The target is a Mor transcription activator family protein from Desulfovibrio.

Target sequence: MYVSAAELNQVLGDFSARALLDKYGGARVYVPERPYTGHELEKLLGMHALAALCGEYGGMKIDLPRDAPVQVKKKNIIALLQQGESLCKIAMTLGVTRRYVQVVKASMRPQKTRQLKLF

Starting antibody Fv, with each chain numbered sequentially: VH: EVQLQESGPSLVKPSQTLSLTCSVTGDSITSTYWNWIRKFPGNKLEYMGYIDTDGDTDYSPSLKSRISITRDTSKNQHYLQLNSVTSEDTATYYCASNGPGVGRYFDYWGQGTTLTVSS VL: DIVMTQSHKFMSTSVGHRVSITCKASQDIRKRVAWYQQKPGQSPKLLIYWAYARDTGVPDRFTGSGSGTDFTLTISNVQSEDLADYFCQQFNPNTVTFGGGTKLEIK

This is the structural model for those sequences.
Amino acid sequence: MYVSAAELNQVLGDFSARALLDKYGGARVYVPERPYTGHELEKLLGMHALAALCGEYGGMKIDLPRDAPVQVKKKNIIALLQQGESLCKIAMTLGVTRRYVQVVKASMRPQKTRQLKLF
Amino acid sequence: EVQLQESGPSLVKPSQTLSLTCSVTGDSITSTYWNWIRKFPGNKLEYMGYIDTDGDTDYSPSLKSRISITRDTSKNQHYLQLNSVTSEDTATYYCASNGPGVGRYFDYWGQGTTLTVSS
Amino acid sequence: DIVMTQSHKFMSTSVGHRVSITCKASQDIRKRVAWYQQKPGQSPKLLIYWAYARDTGVPDRFTGSGSGTDFTLTISNVQSEDLADYFCQQFNPNTVTFGGGTKLEIK
């Protein structure tokens, strides 16, 4: 089952989704039916994030996207734009395209953020 | 260790505005979502709303017209304001931190402060 | 609104026994349930999240089960300190509601 980066952000929050994709991006991962201490995913994400992943995908093999969650980078882009940083510097700092920074700038009436997991 | 403490008046007259403070120690109020929950006489719990890491709020539909949640990051405090109170607002009020996951479940709770609305 | 129903307002048991507290959701909430304990004179304490996961420091005699609409908190080997109100809570997207609570009394 393929899981998009946007869905991972909704299930895990931006920080945990980033951590998962940094280690397992582009891989197929088995999600245990129930969370437990000592699992590799518990060590990577913590128990709350593993519990969320198990709650949504327990007992499934999920195919992860190759790239980092766009939502983390969008928030950081907005913050740097509000501080007056140049588009080129933002793109280099965050590892995104200048075109994507321009798209984010054009959308700078931010909508209400989703509930986010914070570690 | 995260600790939360509610403070404010114990008695308010009908039609007045309730104002409560949640003081947080052991973590920054920018680290997670912060929530208000109240418990009525008769043991019923009601979720009121949250303030997120960016300072954005969302409120229960039944309270949306009368509620405001704000914060002061320099004091590490959140505030609940409830306008036009009636005797039906008599309750114990709790502030609570969101668990580290995306789901809205609450891992740390304040002591609670009891408010009576009476003429 | 998603209504969470705890059909037993009161339950009574003895030390060392096993008790099961039930909670029914008015619609499928998958595993999006949490359980809280509130001892007399205290604030609620998180016991279980995502139907099965125990919060840090919660004894393993507390277990959660269920999926969909029917959820159970089971307390094995009940201790005298387990005297409390127990609440279920759903956390479907954009909504939070609590069950009416079950008061556990210890003989």
């Amino acid at each position: 089952m393929y899981v998009s980066a946007a869905e991972l952000n909704q299930v895990l929050g931006d920080f945990s989704a980033r951590a998962l994709l940094d280690k397992y991006g582009g891989a197929r991962v088995y999600v245990p039916e129930r969370p437990y201490t000592g699992h590799e995913l518990e060590k990577l994400l913590g128990m709350h994030a593993l519990a969320a992943l198990c709650g949504e995908y327990g007992g499934m093999k999920i195919d992860l996207p190759r790239d980092a969650p766009v939502q983390v980078k969008k928030k950081n882009i907005i913050a740097l734009l509000q501080q007056g940083e140049s588009l080129c510097k933002i793109a280099m700092t965050l590892g995104v395209t200048r075109r994507y920074v321009q798209v984010v700038k054009a959308s700078m009436r931010p909508q209400k953020t989703r509930q986010l997991k914070l570690f | 260790e995260v600790q939360l403490q509610e403070s404010g008046p114990s008695l308010v007259k009908p039609s007045q505005t309730l104002s409560l403070t949640c003081s947080v120690t052991g973590d920054s109020i920018t680290s997670t979502y912060w929530n208000w929950i109240r418990k009525f006489p008769g043991n019923k719990l009601e979720y009121m709303g949250y303030i997120d890491t960016d300072g954005d709020t969302d409120y229960s539909p039944s309270l949306k017209s009368r509620i405001s949640i704000t914060r002061d990051t320099s004091k590490n405090q959140h505030y609940l304001q409830l306008n036009s109170v009636t005797s039906e607002d008599t309750a114990t009020y709790y502030c609570a931190s969101n668990g580290p996951g995306v789901g809205r479940y609450f891992d740390y709770w304040g002591q609670g402060t009891t408010l009576t609305v009476s003429s | 609104d998603i209504v969470m129903t705890q059909s037993h307002k009161f339950m009574s048991t003895s030390v060392g026994h096993r008790v099961s507290i039930t909670c029914k959701a008015s619609q499928d909430i998958r595993k999006r349930v949490a359980w809280y304990q509130q001892k007399p004179g205290q604030s609620p304490k998180l016991l279980i999240y995502w139907a099965y996961a125990r919060d840090t420091g919660v004894p393993d005699r507390f277990t959660g089960s269920g999926s969909g609409t029917d959820f159970t908190l089971t307390i094995s080997n009940v201790q005298s300190e387990d005297l409390a109100d127990y609440f279920c809570q759903q956390f479907n997207p954009n909504t939070v509601t609590f069950g009416g609570g079950t008061k556990l009394e210890i003989k």

Every structure described here, and every gain, loss or lack of effect, is a computed estimate rather than a measurement.

## Trial 1: heavy-chain 100

Heavy-chain Pro100, in CDR-H3, rests against target His48. Is tyrosine in its place likely to strengthen binding?

Result: No, it probably weakens it. The variant cannot be placed reliably on the target, so its contacts are unknown. Proline is compact and restrains the backbone, and a bulky tyrosine may crowd the site or loosen the loop. The starting design remains the current lead.

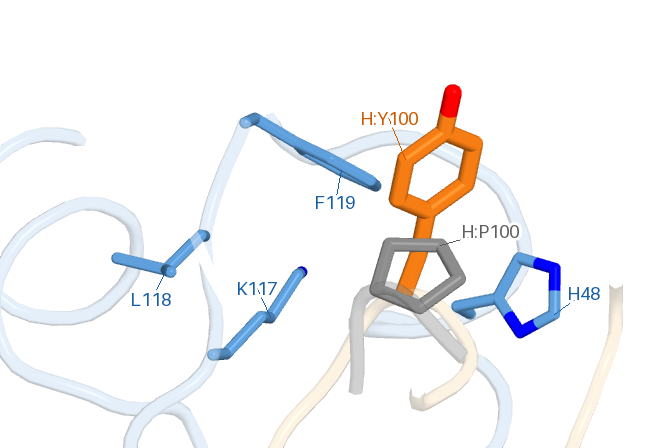
Tyrosine in place of heavy-chain Pro100, overlaid on the earlier pose near target His48, Lys117, Leu118 and Phe119, with the old side chain gray, the new one orange and target residues blue. Throughout, dashed lines are the polar contacts of just the one model drawn; a bond that most other predictions lack is treated as absent in the text.

## Trial 2: light-chain 30 and 53

Light-chain Arg30, in CDR-L1, forms a salt bridge with target Glu56 and a hydrogen bond to its backbone. Light-chain Ala53 grazes target Pro35 and Ala51. With threonine in place of Arg30 and aspartate in place of Ala53, is predicted binding increased, decreased or unchanged?

Result: Decreased. No dependable pose emerges, and both changes are dropped. Threonine lacks arginine's reach and charge, while aspartate brings a negative charge beside nonpolar residues. Either could be responsible.

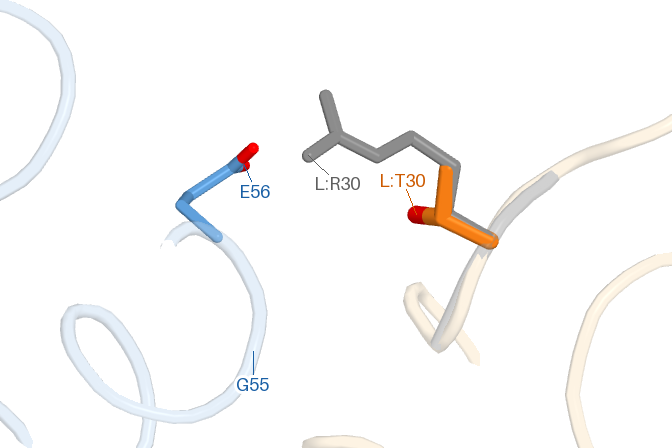
Threonine in place of light-chain Arg30, overlaid on the earlier pose beside target Gly55 and Glu56.

## Trial 3: heavy-chain 101 and light-chain 52

Heavy-chain Gly101 lightly brushes target His48, and light-chain Tyr52 lies against target Arg34. Should aspartate in place of Gly101, with phenylalanine in place of Tyr52, help, hurt or be neutral?

Result: It hurts, by prediction. The modelled complex is uncertain, and the pair is discarded. Phenylalanine keeps the ring and loses only a hydroxyl, whereas aspartate adds bulk and charge to a loop that may need glycine's flexibility. That makes aspartate the more plausible cause, though neither is tested alone.

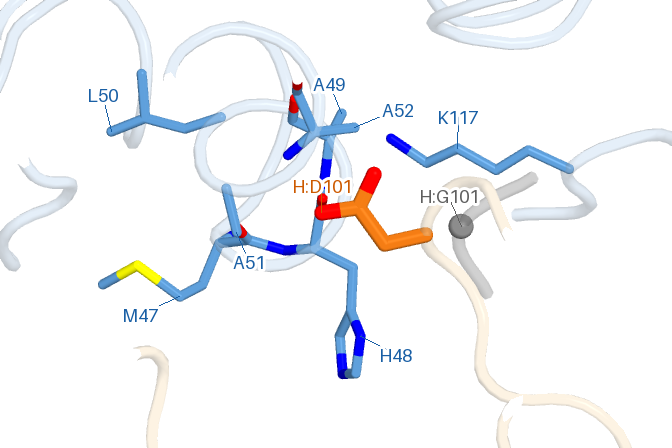
Aspartate in place of heavy-chain Gly101, overlaid on the earlier pose near target Met47 through Ala52 and Lys117.

## Trial 4: heavy-chain 50 and light-chain 31

Heavy-chain Tyr50, in CDR-H2, has no consistent target contact. Light-chain Lys31 forms a salt bridge with target Glu33 and touches Gly55. Are serine in place of Tyr50 and glutamine in place of Lys31 likely to strengthen binding?

Result: No, they are probably neutral, and the current lead stands. Ser50 makes no lasting contact, and Gln31 keeps Gly55 but loses the salt bridge. As the pose shifts, heavy-chain Val102 leaves target Val11, and light-chain Trp50 leaves target Glu56. The Glu33 bridge appears dispensable here, perhaps because water competes for its charges.

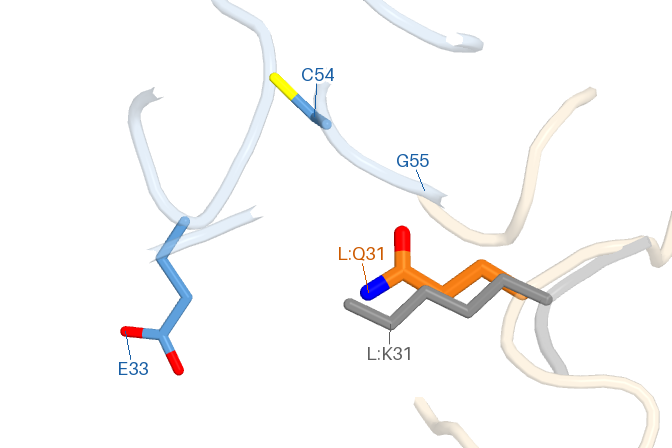
Glutamine in place of light-chain Lys31, near target Glu33, Cys54 and Gly55.

## Trial 5: heavy-chain 50 and 53

Neither heavy-chain Tyr50 nor Thr53 consistently touches the target. With phenylalanine in place of Tyr50 and serine in place of Thr53, is predicted binding increased, decreased or unchanged?

Result: Essentially unchanged. The pose moves, but neither new residue gains a stable contact. Removing a hydroxyl and a methyl group probably matters little at these positions. Neither change is kept.

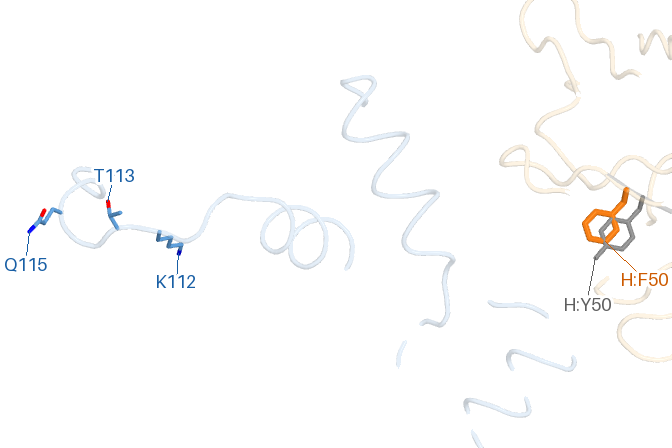
Phenylalanine in place of heavy-chain Tyr50, with target Lys112, Thr113 and Gln115.

## Trial 6: heavy-chain 50 and light-chain 49

Light-chain Tyr49, a framework residue, sits against target His48 and Ala51, while heavy-chain Tyr50 has no regular partner. Should arginine in place of Tyr50, with aspartate in place of Tyr49, help, hurt or be neutral?

Result: It is predicted to hurt. The variant finds no convincing pose and is set aside. A short, charged aspartate is probably a poor substitute for a ring covering the target helix, but the arginine may also contribute.

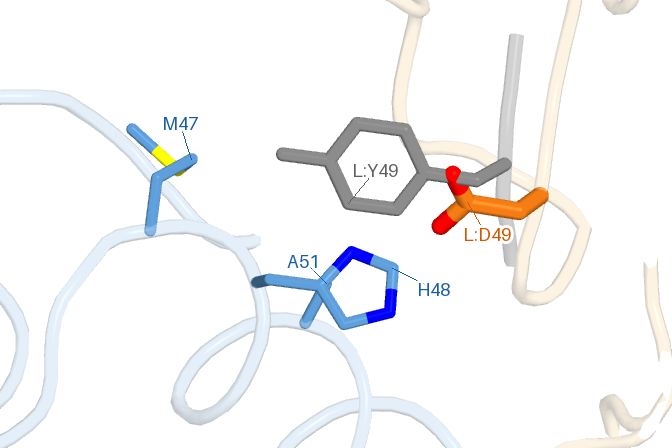
Aspartate in place of light-chain Tyr49, near target Met47, His48 and Ala51.

## Trial 7: heavy-chain 50 and 105

Heavy-chain Tyr105, in CDR-H3, both touches and hydrogen-bonds to target His48. Heavy-chain Tyr50 lacks a consistent contact. Are phenylalanine in place of Tyr50 and threonine in place of Tyr105 likely to strengthen binding?

Result: No, they probably weaken it. The pose becomes unreliable, and neither is kept. Phe50 is tolerated in trial 5, so suspicion falls on Thr105, which has a hydroxyl but probably cannot carry it far enough to reach His48.

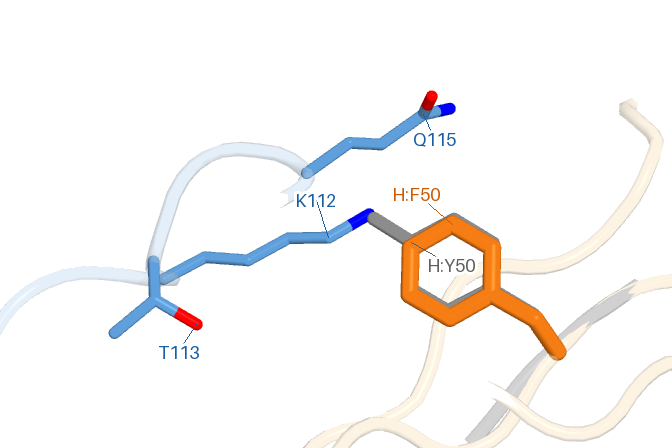
Phenylalanine in place of heavy-chain Tyr50, overlaid on the earlier pose with target Lys112, Thr113 and Gln115.

## Trial 8: heavy-chain 33 and light-chain 50

Heavy-chain Tyr33, in CDR-H1, touches target Leu116 and hydrogen-bonds to its backbone. Light-chain Trp50, in CDR-L2, covers target Ala51, Ala52, Gly55 and Glu56. With asparagine in place of Tyr33 and phenylalanine in place of Trp50, is predicted binding increased, decreased or unchanged?

Result: Decreased. No trustworthy arrangement appears, and the current lead stays. Alanine and glycine leave a flat patch on the helix that probably suits tryptophan's broad ring. Both changes shrink a contacting side chain, however, so their effects cannot be separated.

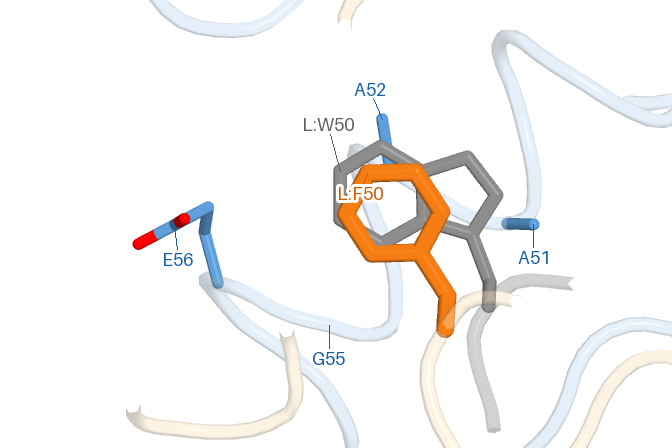
Phenylalanine in place of light-chain Trp50, near target Ala51, Ala52, Gly55 and Glu56.

## Trial 9: heavy-chain 33 and 100

Heavy-chain Tyr33 engages target Leu116, and heavy-chain Pro100 meets target His48. Should phenylalanine in place of Tyr33, with isoleucine in place of Pro100, help, hurt or be neutral?

Result: The prediction is that it hurts. The placement is again uncertain, and the pair is dropped. Phenylalanine cannot make tyrosine's side-chain hydrogen bond, and isoleucine removes proline's backbone restraint. Together with trial 1, this suggests that the loop prefers proline, though either change could matter.

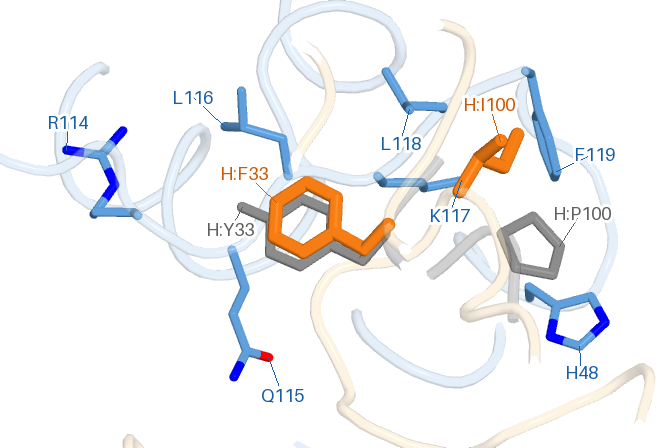
Phenylalanine in place of heavy-chain Tyr33 and isoleucine in place of Pro100, overlaid on the earlier pose near target His48 and Arg114 through Phe119.

## Trial 10: heavy-chain 104

Heavy-chain Arg104 lies in CDR-H3 without a persistent target contact. Is threonine in its place likely to strengthen binding?

Result: No, it is probably neutral, and it is not kept. The pose shifts, and Thr104 likewise finds no stable partner. Arginine's length and charge seem to contribute little here.

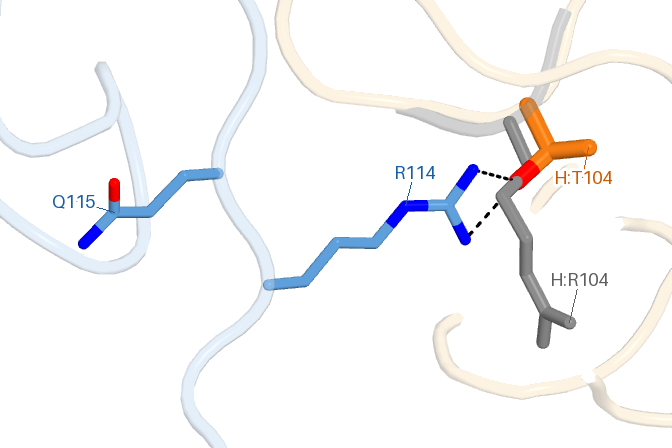
Threonine in place of heavy-chain Arg104, with target Arg114 and Gln115.

## Trial 11: heavy-chain 99 and 107

Heavy-chain Gly99 and Asp107 lie toward opposite ends of CDR-H3, and neither regularly touches the target. With lysine in place of Gly99 and leucine in place of Asp107, is predicted binding increased, decreased or unchanged?

Result: Increased, by a large margin. This variant becomes the current lead.

Both new side chains press against target His48 in a shifted pose. Heavy-chain Gly101 gains a backbone-to-backbone hydrogen bond with target Gly13, and heavy-chain Val102 gains His48 and Ala49 while giving up Val11. Heavy-chain Pro100 and Tyr105 lose their packing on His48, though Tyr105 keeps its hydrogen bond.

Leucine and the hydrocarbon stem of lysine probably give the histidine ring a snugger surrounding and reseat the loop. The credit belongs to the pair, since neither is tried alone.

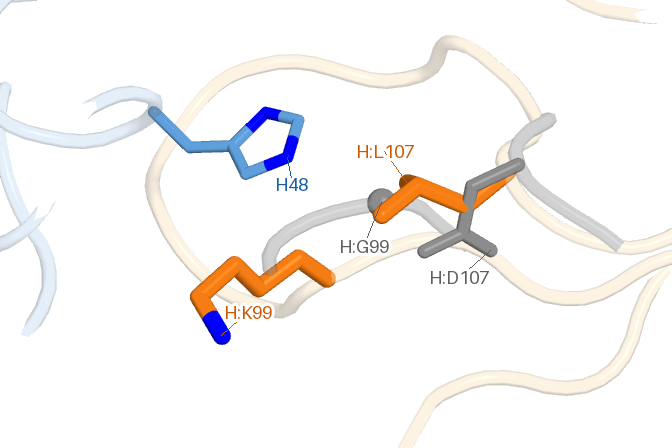
Lysine in place of heavy-chain Gly99 and leucine in place of Asp107 beside target His48, with the earlier binder overlaid on the new pose.

## Trial 12: heavy-chain 56 and light-chain 33

In the current lead, heavy-chain Asp56, in CDR-H2, forms a salt bridge with target Lys117. Light-chain Val33 has no consistent target contact. Should arginine in place of Asp56, with phenylalanine in place of Val33, help, hurt or be neutral?

Result: It is predicted to help, and both changes enter the current lead. The pose shifts, the salt bridge disappears, and Arg56 only skims target Arg114. Phe33 makes no lasting target contact. These contacts do not explain the gain, though the larger Phe33 might alter how the light-chain loops are supported.

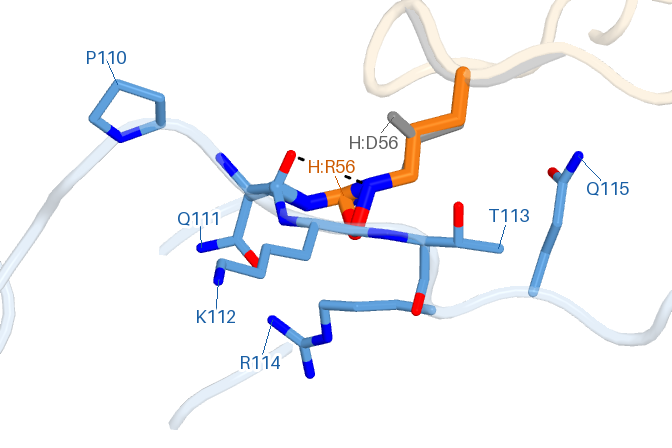
Arginine in place of heavy-chain Asp56 near target Pro110 through Gln115, with the earlier binder overlaid on the new pose.

## Trial 13: heavy-chain 50 and light-chain 93

Neither heavy-chain Tyr50 nor light-chain Pro93, in CDR-L3, maintains a target contact. Are arginine in place of Tyr50 and leucine in place of Pro93 likely to strengthen binding?

Result: No, they probably weaken it, and both are dropped. Neither new residue engages the target, but the pose moves and heavy-chain Val102 loses target Ala52. The effect seems indirect, perhaps from an added charge or a loosened loop. Arg50 also appears in the losing pair of trial 6, but is never tested alone.

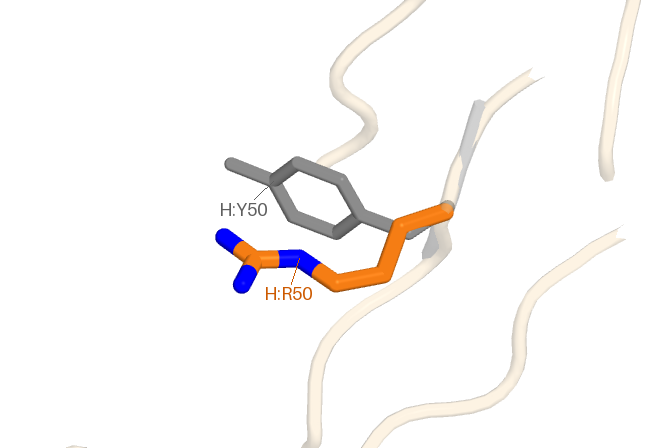
Arginine in place of heavy-chain Tyr50, with the earlier binder overlaid on the new pose and no target residue close enough to draw.

## Trial 14: light-chain 51

Light-chain Ala51 has no steady partner on the target, but sits between Trp50 and Tyr52, which do. With valine in place of Ala51, is predicted binding increased, decreased or unchanged?

Result: Increased, and the change is kept. The pose shifts, yet Val51 forms no stable target contact, so direct packing does not explain the gain. Its branched side chain may help position the neighboring rings.

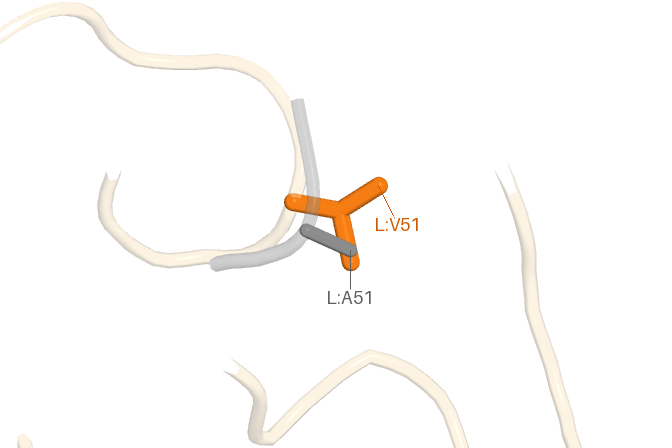
Valine in place of light-chain Ala51, with no target residue close enough to draw.

## What this target wants

The best design overall comes from trial 14. It carries heavy-chain Arg56, Lys99 and Leu107 and light-chain Phe33 and Val51. It is predicted to bind far better than the start, with a confidently modelled interface.

Final sequence: VH: EVQLQESGPSLVKPSQTLSLTCSVTGDSITSTYWNWIRKFPGNKLEYMGYIDTDGRTDYSPSLKSRISITRDTSKNQHYLQLNSVTSEDTATYYCASNKPGVGRYFLYWGQGTTLTVSS VL: DIVMTQSHKFMSTSVGHRVSITCKASQDIRKRFAWYQQKPGQSPKLLIYWVYARDTGVPDRFTGSGSGTDFTLTISNVQSEDLADYFCQQFNPNTVTFGGGTKLEIK

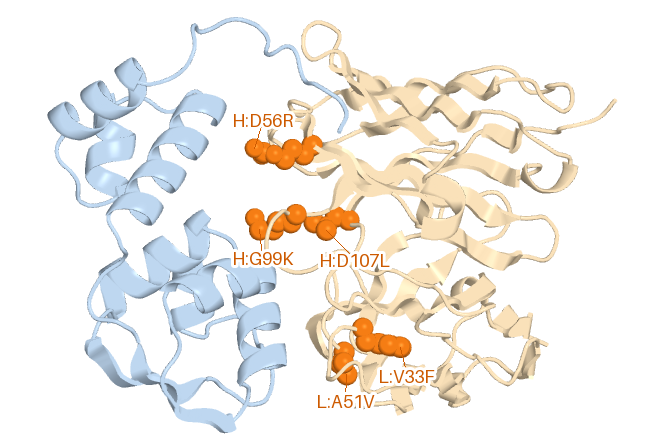
The whole final complex, with the target pale blue, the binder pale orange and side chains that differ from the start as orange spheres.

The predictions favor surrounding target His48. Heavy-chain Lys99, Val102 and Leu107 supply aliphatic surface, heavy-chain Tyr105 supplies a hydrogen bond, and light-chain Tyr49 adds a ring that also meets target Met47 and Ala51. Val102 further touches target Leu12, Ala49 and Ala52, while heavy-chain Gly101 bonds backbone to backbone with target Leu12 and Gly13.

Farther along, they favor broad aromatics and positive charges. Light-chain Trp50 covers the target's Ala51, Ala52, Gly55 and Glu56, and light-chain Tyr52 meets target Arg34 and Pro35. Light-chain Arg30 and Arg32 pair with target Glu56. The bridge from light-chain Lys31 to target Glu33 persists but looks less important. Larger nonpolar residues at light-chain 51, and possibly 33, seem to help indirectly.

The predictions argue against shrinking the contacting aromatics, removing light-chain Arg30, replacing heavy-chain Pro100 with bulkier residues, or placing aspartate against the helix around His48. Most of these cautions come from paired changes, so they are less certain for any single residue.